# A minibinder against a CULT domain

The target was the CULT domain-containing protein from Desulfobulbus: MLPDQRICRVHLPRPGNHRPPAPENNDTPVADENAKALRCTLCNTVITGQEQAVAVQGGHEHAFFNPAGIAFEIRCFRTAPGAIPQGNASDTFTWFSGYHWQIVLCINCHTHLGWRFIGDSIFFGLIASRLQ

The starting binder was: MEEIRRMLRLIRVTLQLLDASAGYPDGVDLIREIIRELLEIARDPEIRRMIREILREAERMPKNPEDIEAARRSARRIKRRLRRLRRILRRRLQ

Backbone model:
């Protein structure tokens, strides 16, 4: 039986489809509603928005170390449509008491963006340096 | 060229996950699955040989975060091999 490939079935876009659509008859190109968008630093895909920011367990921003001593600065968001969860949820060494975590990747370029936390509510802890 | 760019993206996320998740069962499982996908994409026999060596190392990676030093050593070996592969692939894009 093949291993469950859902974890590695993050389907990458085909080459060349990263081109933004050419504006055709666009006479309203204003992105003011997107002025608060937070985007992947590598591919500029919209990940979430500033209006989704939330304070969790004492704050919006957190600095954590994993057991290997790697530091992550995390910003918390209620939703993040551009950050897709991978694999099963785990509570092993969770940073947020009462929450299980899942790895999340950029929907477009698959860079590791952080984690989705699942407990009494759901929120996304996203690595601040990978958002712009 | 499409396949090389796709392989480079998979290498990037694997390197990131080796930092974030080495030693964690679900993280190690994901790392292994991404390396297996990398092998499925590659066509060049030399590149495939390099990926098989990386996969062999990843299959030995501990899935127990209580033994973090063994996981860190394994991750460093895998990262070194991935960086070498990345250099070769980047050269082929030029």

Every structure and binding outcome described here was computed, not measured.

## Binder helix 2 and the preceding loop

The first mutant, R9Q/D26K/L30I, was predicted to destabilize the complex relative to the starting design, which remained the template. In binder helix 1, R9 had rested against target C109, which glutamine only grazed. In helix 2, K26 reached target S90, while I30 kept leucine's contact with target I103 but lost target I7. The binder also shifted, so no single substitution could be blamed.

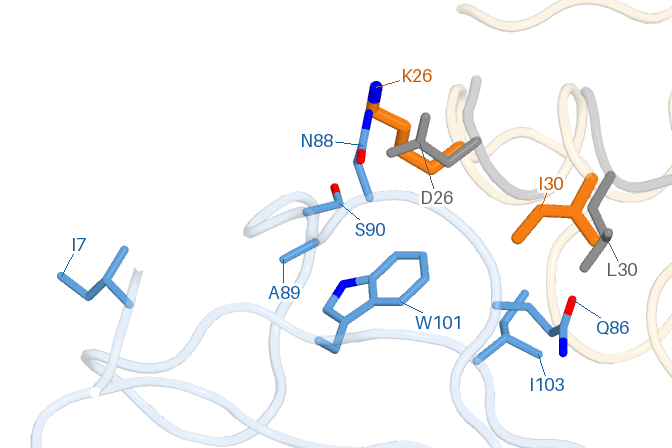
D26K/L30I near target I7, S90 and I103, with old side chains gray, new ones orange and target residues blue. The close-ups each come from a single predicted structure, whose polar contacts are dashed; a bond that most other predictions lack is treated as absent in the text.

E2F/R12Q/L30E was predicted to destabilize the complex greatly, and no reliable binding mode emerged. In the template, E2 of helix 1 had no steady partner, but R12 lay against target L42 and hydrogen-bonded to the backbone of target C109. L30E put a charge where leucine had met two target isoleucines, probably a poor setting for a carboxylate.

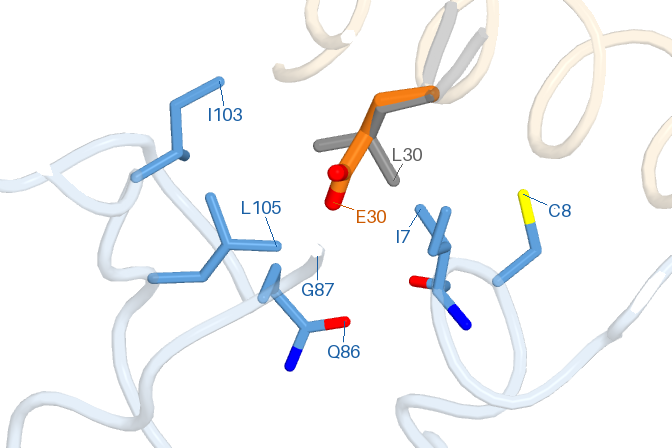
L30E, superimposed on the template's pose, near target I7 and I103.

Y24D/D26N was predicted to stabilize the complex and became the template. The binder's loop residue Y24 had touched target P67, F93 and W101, and the smaller aspartate kept only W101 as the binder moved. D26 had merely brushed target N88, whereas N26 packed against it and hydrogen-bonded to its backbone. An amide can donate a hydrogen bond that a carboxylate cannot, which may have helped, though neither substitution was tested alone.

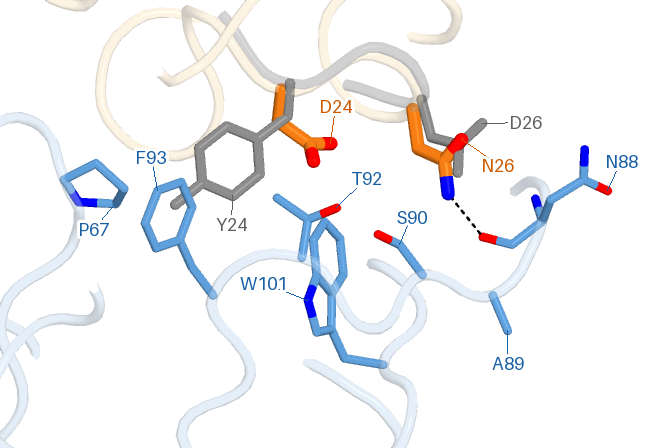
Y24D/D26N with target P67, N88, F93 and W101.

## Binder helices 1 and 2

A large predicted destabilization followed from R12A/D19E/L30D, which could not be placed confidently on the target. Alanine removed the long side chain that had met target L42, and aspartate brought charge to the position facing target Q86 and I103. D19, in helix 1, had bonded to target N66 through a backbone hydrogen bond, so the effect of lengthening its side chain was less clear.

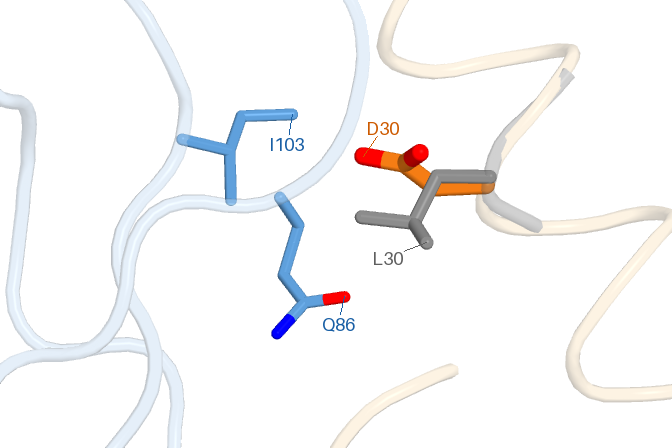
L30D, overlaid on the template's pose, beside target Q86 and I103.

R12Q/V13I/L17A was also predicted to destabilize the complex severely, leaving its geometry unresolved. All three positions lay on the binding face of helix 1: R12 had met target L42, V13 target L105 and H110, and L17 target I103 and H112. Isoleucine may have crowded one site while alanine left another underfilled.

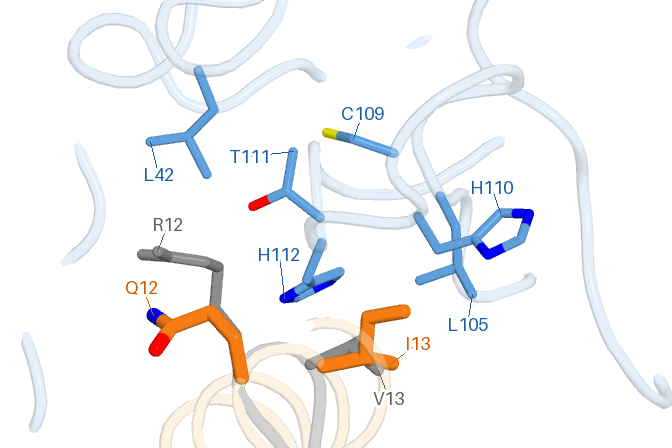
R12Q/V13I, set onto the template's pose, near target L42, L105 and H110.

With R12I/N26R/R72W, the predicted complex was far less stable and had no dependable arrangement. The mutant replaced the binder amide bonded to target N88, along with the arginines that touched target L42 and, from helix 4, target A68. The new side chains may have fitted these sites poorly, but their effects could not be separated.

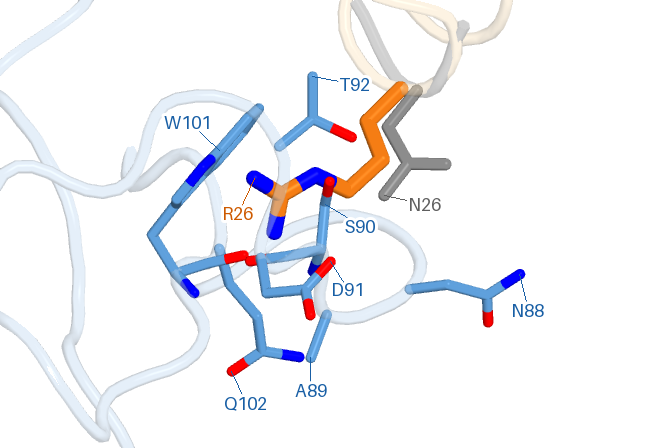
N26R, superimposed on the template's pose, near target N88, S90 and W101.

Q16F/N26Y/L30Y was predicted to destabilize the complex strongly, again without a credible placement. In helix 1, Q16 had hydrogen-bonded to target T111 and the backbone of target H112, and had lain against target R130. Phenylalanine could make neither bond, and the two tyrosines may have been too bulky for the space beside binder helix 2.

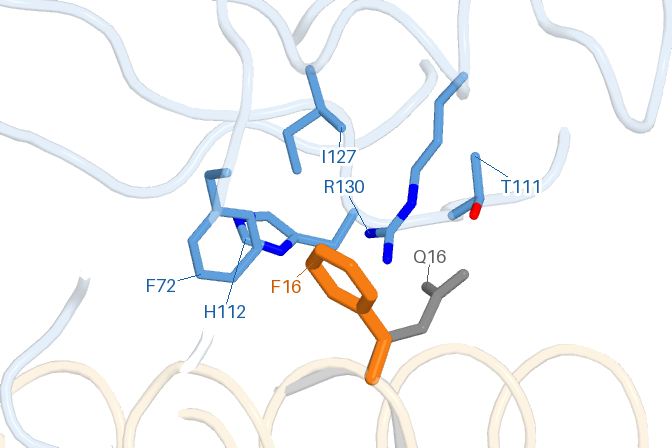
Q16F, overlaid on the template's pose, with target T111, H112 and R130.

V13I/Q16A/P65S likewise brought a large predicted destabilization and no trustworthy model of binding. Alanine removed the amide at binder position 16, isoleucine enlarged position 13, and serine replaced a loop proline that had rested on target T92 and F93. Both a large and a small residue at 16 had now fared badly, consistent with a need for its hydrogen bonds.

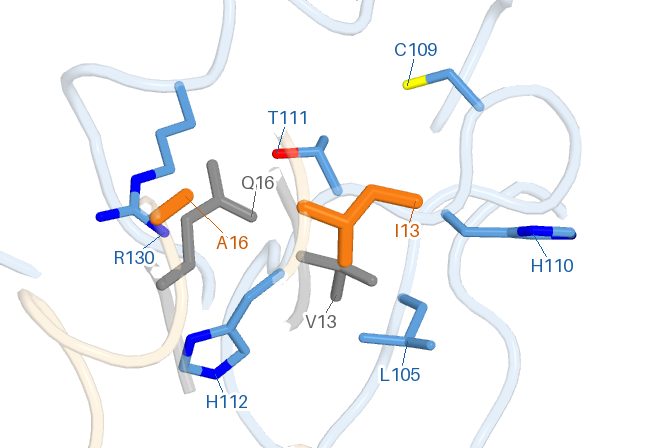
V13I/Q16A near target L105, H110, T111 and H112.

D19Y/N26T/L30N was predicted to destabilize the complex markedly, and the binder's position became uncertain. Tyrosine added bulk near target N66, and threonine may have been too short to reach the backbone of target N88. Asparagine resembles leucine in shape but is polar, so it probably offered target I103 a poorer partner.

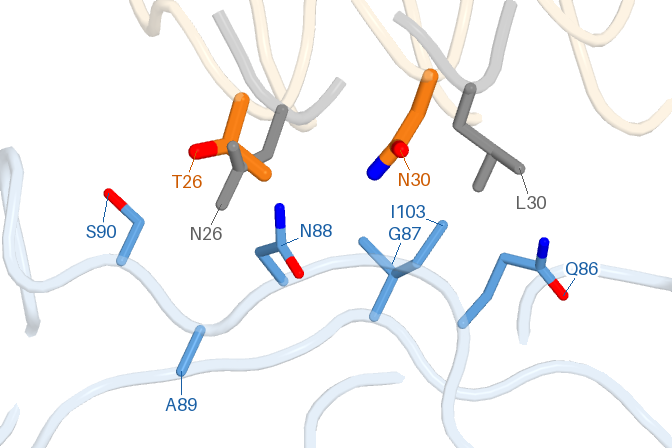
N26T/L30N beside target Q86, N88 and I103.

D19Q/A20E sharply destabilized the predicted complex. In helix 1, E20 kept alanine's contacts with target N66 and F72 and added a hydrogen bond to target H112 and a salt bridge to target R130. However, the binder shifted, Q19 lacked the earlier bond to target N66, and binder Q16 stopped packing against R130. The added polar contacts apparently did not repay the disturbance around them.

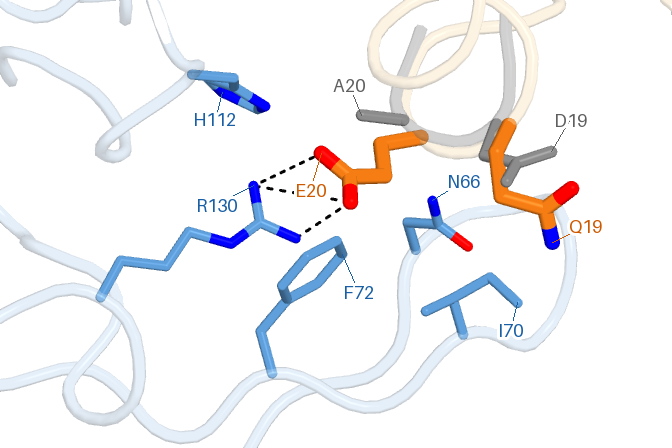
D19Q/A20E near target N66, F72, H112 and R130, with the template laid onto the mutant's pose.

## The interface rim and binder position 16

R6D/A22V/N64S was predicted to stabilize the complex and was carried forward as the template. None of the three original residues had a steady target contact. D6, in helix 1, formed a salt bridge with target R14, a charge that arginine would have tended to repel. In the binder's loops, V22 reached target A68, while S64 stayed free. Binder P25 and I68 gained contacts with target T92 and F93, respectively, and D24 left target W101. The benefit could have come from several of these changes.

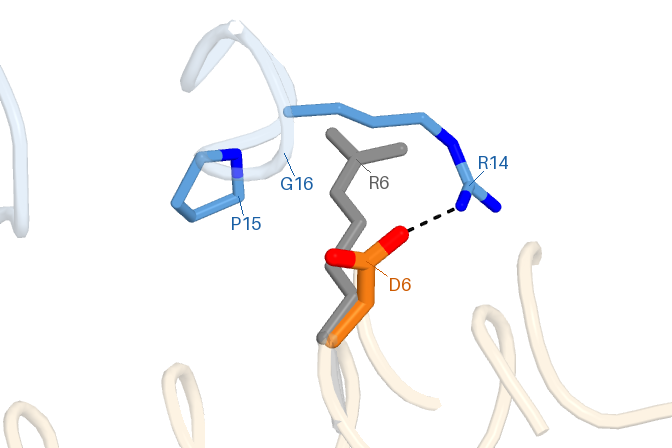
R6D beside target R14, with the template laid onto the mutant's pose.

For R12Y/V22I/E33W, the prediction was a heavily destabilized complex with no well-defined binding mode. Binder R12 had engaged target L42 and the backbone of C109, V22 had touched target A68, and E33 in helix 2 had met target V10. Bulkier side chains may have obstructed these sites, although the old contacts did not reveal which mattered.

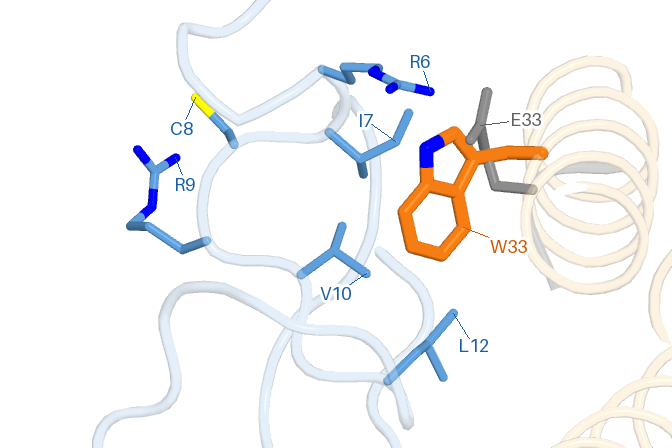
E33W near target I7, V10 and L12.

Q16L/V22F/D29E was predicted to destabilize the complex greatly. Leucine, though close to glutamine in size, lost both hydrogen bonds and only skimmed target T111, H112 and R130. F22 still touched target A68, and position 29 in helix 2 remained without a steady partner. Binder D24 regained target W101, but binder D6, V13 and P25 lost packing against target R14, L105 and T92, respectively. The missing amide was a plausible cause, though not an isolated one.

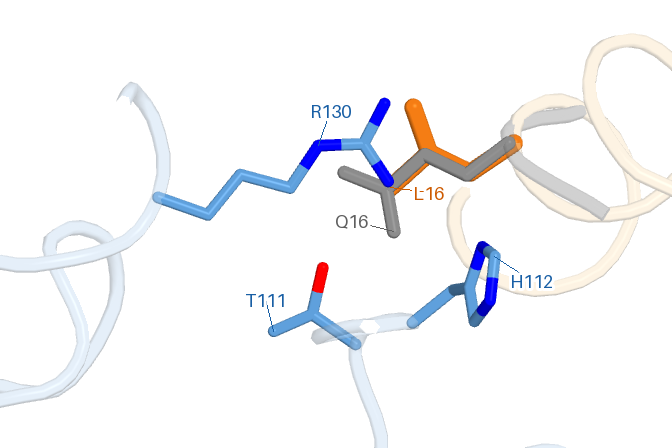
Q16L with target T111, H112 and R130.

Q16K/L17N also produced a severe predicted destabilization, with no reliable placement. Lysine cannot accept hydrogen bonds as glutamine does, and it would have brought positive charge near target R130. Asparagine probably could not replace the nonpolar surface that binder L17 had offered target I103 and H112.

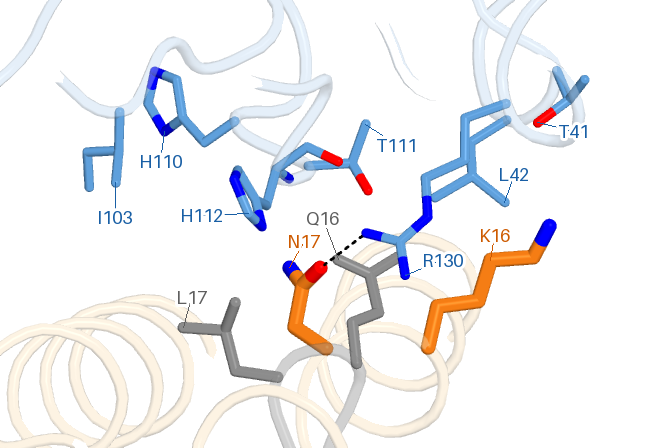
Q16K/L17N near target I103, T111, H112 and R130.

## The target loops around P67, F93 and H110

I51V/I68F/R72E was predicted to stabilize the complex, and this mutant became the template. In helix 4, I68 had touched target F93, whereas F68 lay against target P67 and A68, a nonpolar patch plausibly suited to an aromatic ring. E72 hardly reached target A68, where arginine had packed, and position 51 in helix 3 made no steady contact before or after. Binder D24 gained a hydrogen bond to target S90 and returned to target W101, while binder D6, V22 and P25 lost packing contacts. The gain therefore could not be assigned to the ring alone.

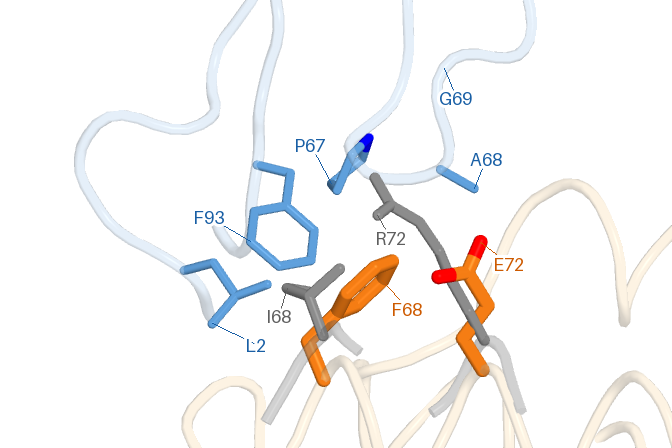
I68F/R72E beside target P67, A68 and F93.

V13F/P65A was predicted to destabilize the complex by a wide margin. Valine had fitted against target L105 and H110, but phenylalanine lost L105 and lay along target C109, H110 and T111. The binder shifted, and its R9 no longer packed against target C109. A65 kept target F93 but lost target T92. Together with the mutants containing V13I, this suggested little spare room at binder position 13.

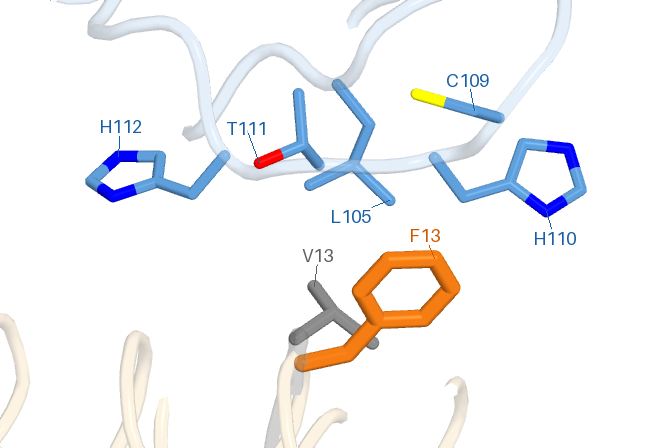
V13F with target L105, C109, H110 and T111.

## The whole interface

The best design carried R6D/A22V/Y24D/D26N/I51V/N64S/I68F/R72E and was predicted to form a far more stable complex than the starting binder. Its interface was modelled with confidence.

Its sequence was: MEEIRDMLRLIRVTLQLLDASVGDPNGVDLIREIIRELLEIARDPEIRRMVREILREAERMPKSPEDFEAAERSARRIKRRLRRLRRILRRRLQ

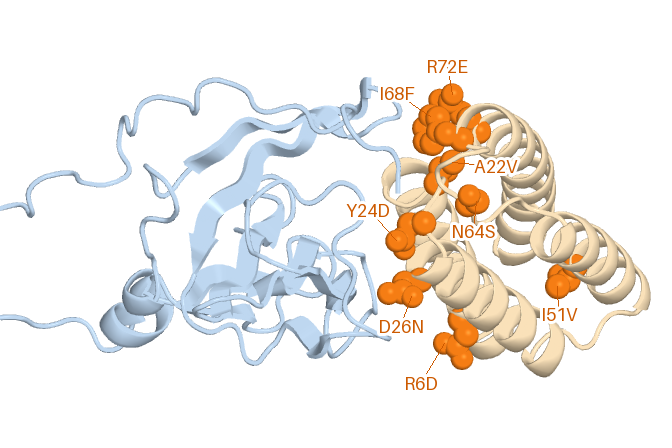
The final complex, with the target pale blue, the binder pale orange and side chains that differ from the start as orange spheres.

The predictions favored keeping the binding face of helix 1: arginines at 9 and 12 against target C109 and L42, a compact valine at 13 against target L105 and H110, glutamine at 16 bonded to target T111 and H112, and leucine at 17 against target I103. They also favored a small residue at binder position 20 and retention of the backbone hydrogen bond between binder D19 and target N66.

Elsewhere on the binder, they favored short polar side chains, D24 and N26, for hydrogen bonds to target S90 and N88. Nonpolar residues completed the interface, with L30 against target I103, P65 against target T92 and F93, and F68 against target P67 and A68. Aspartate at 6 and valine at 22 arrived in a stabilizing mutant, but neither was among the main contacts of the final model.

The predictions disfavored mutants that replaced binder R12, enlarged V13, removed the Q16 amide, shortened L17 or made it polar, or exchanged L30 for polar, aromatic or even differently branched residues. New contacts, including a salt bridge, did not by themselves guarantee a predicted gain. Because every mutant combined substitutions, each of these preferences remained an inference.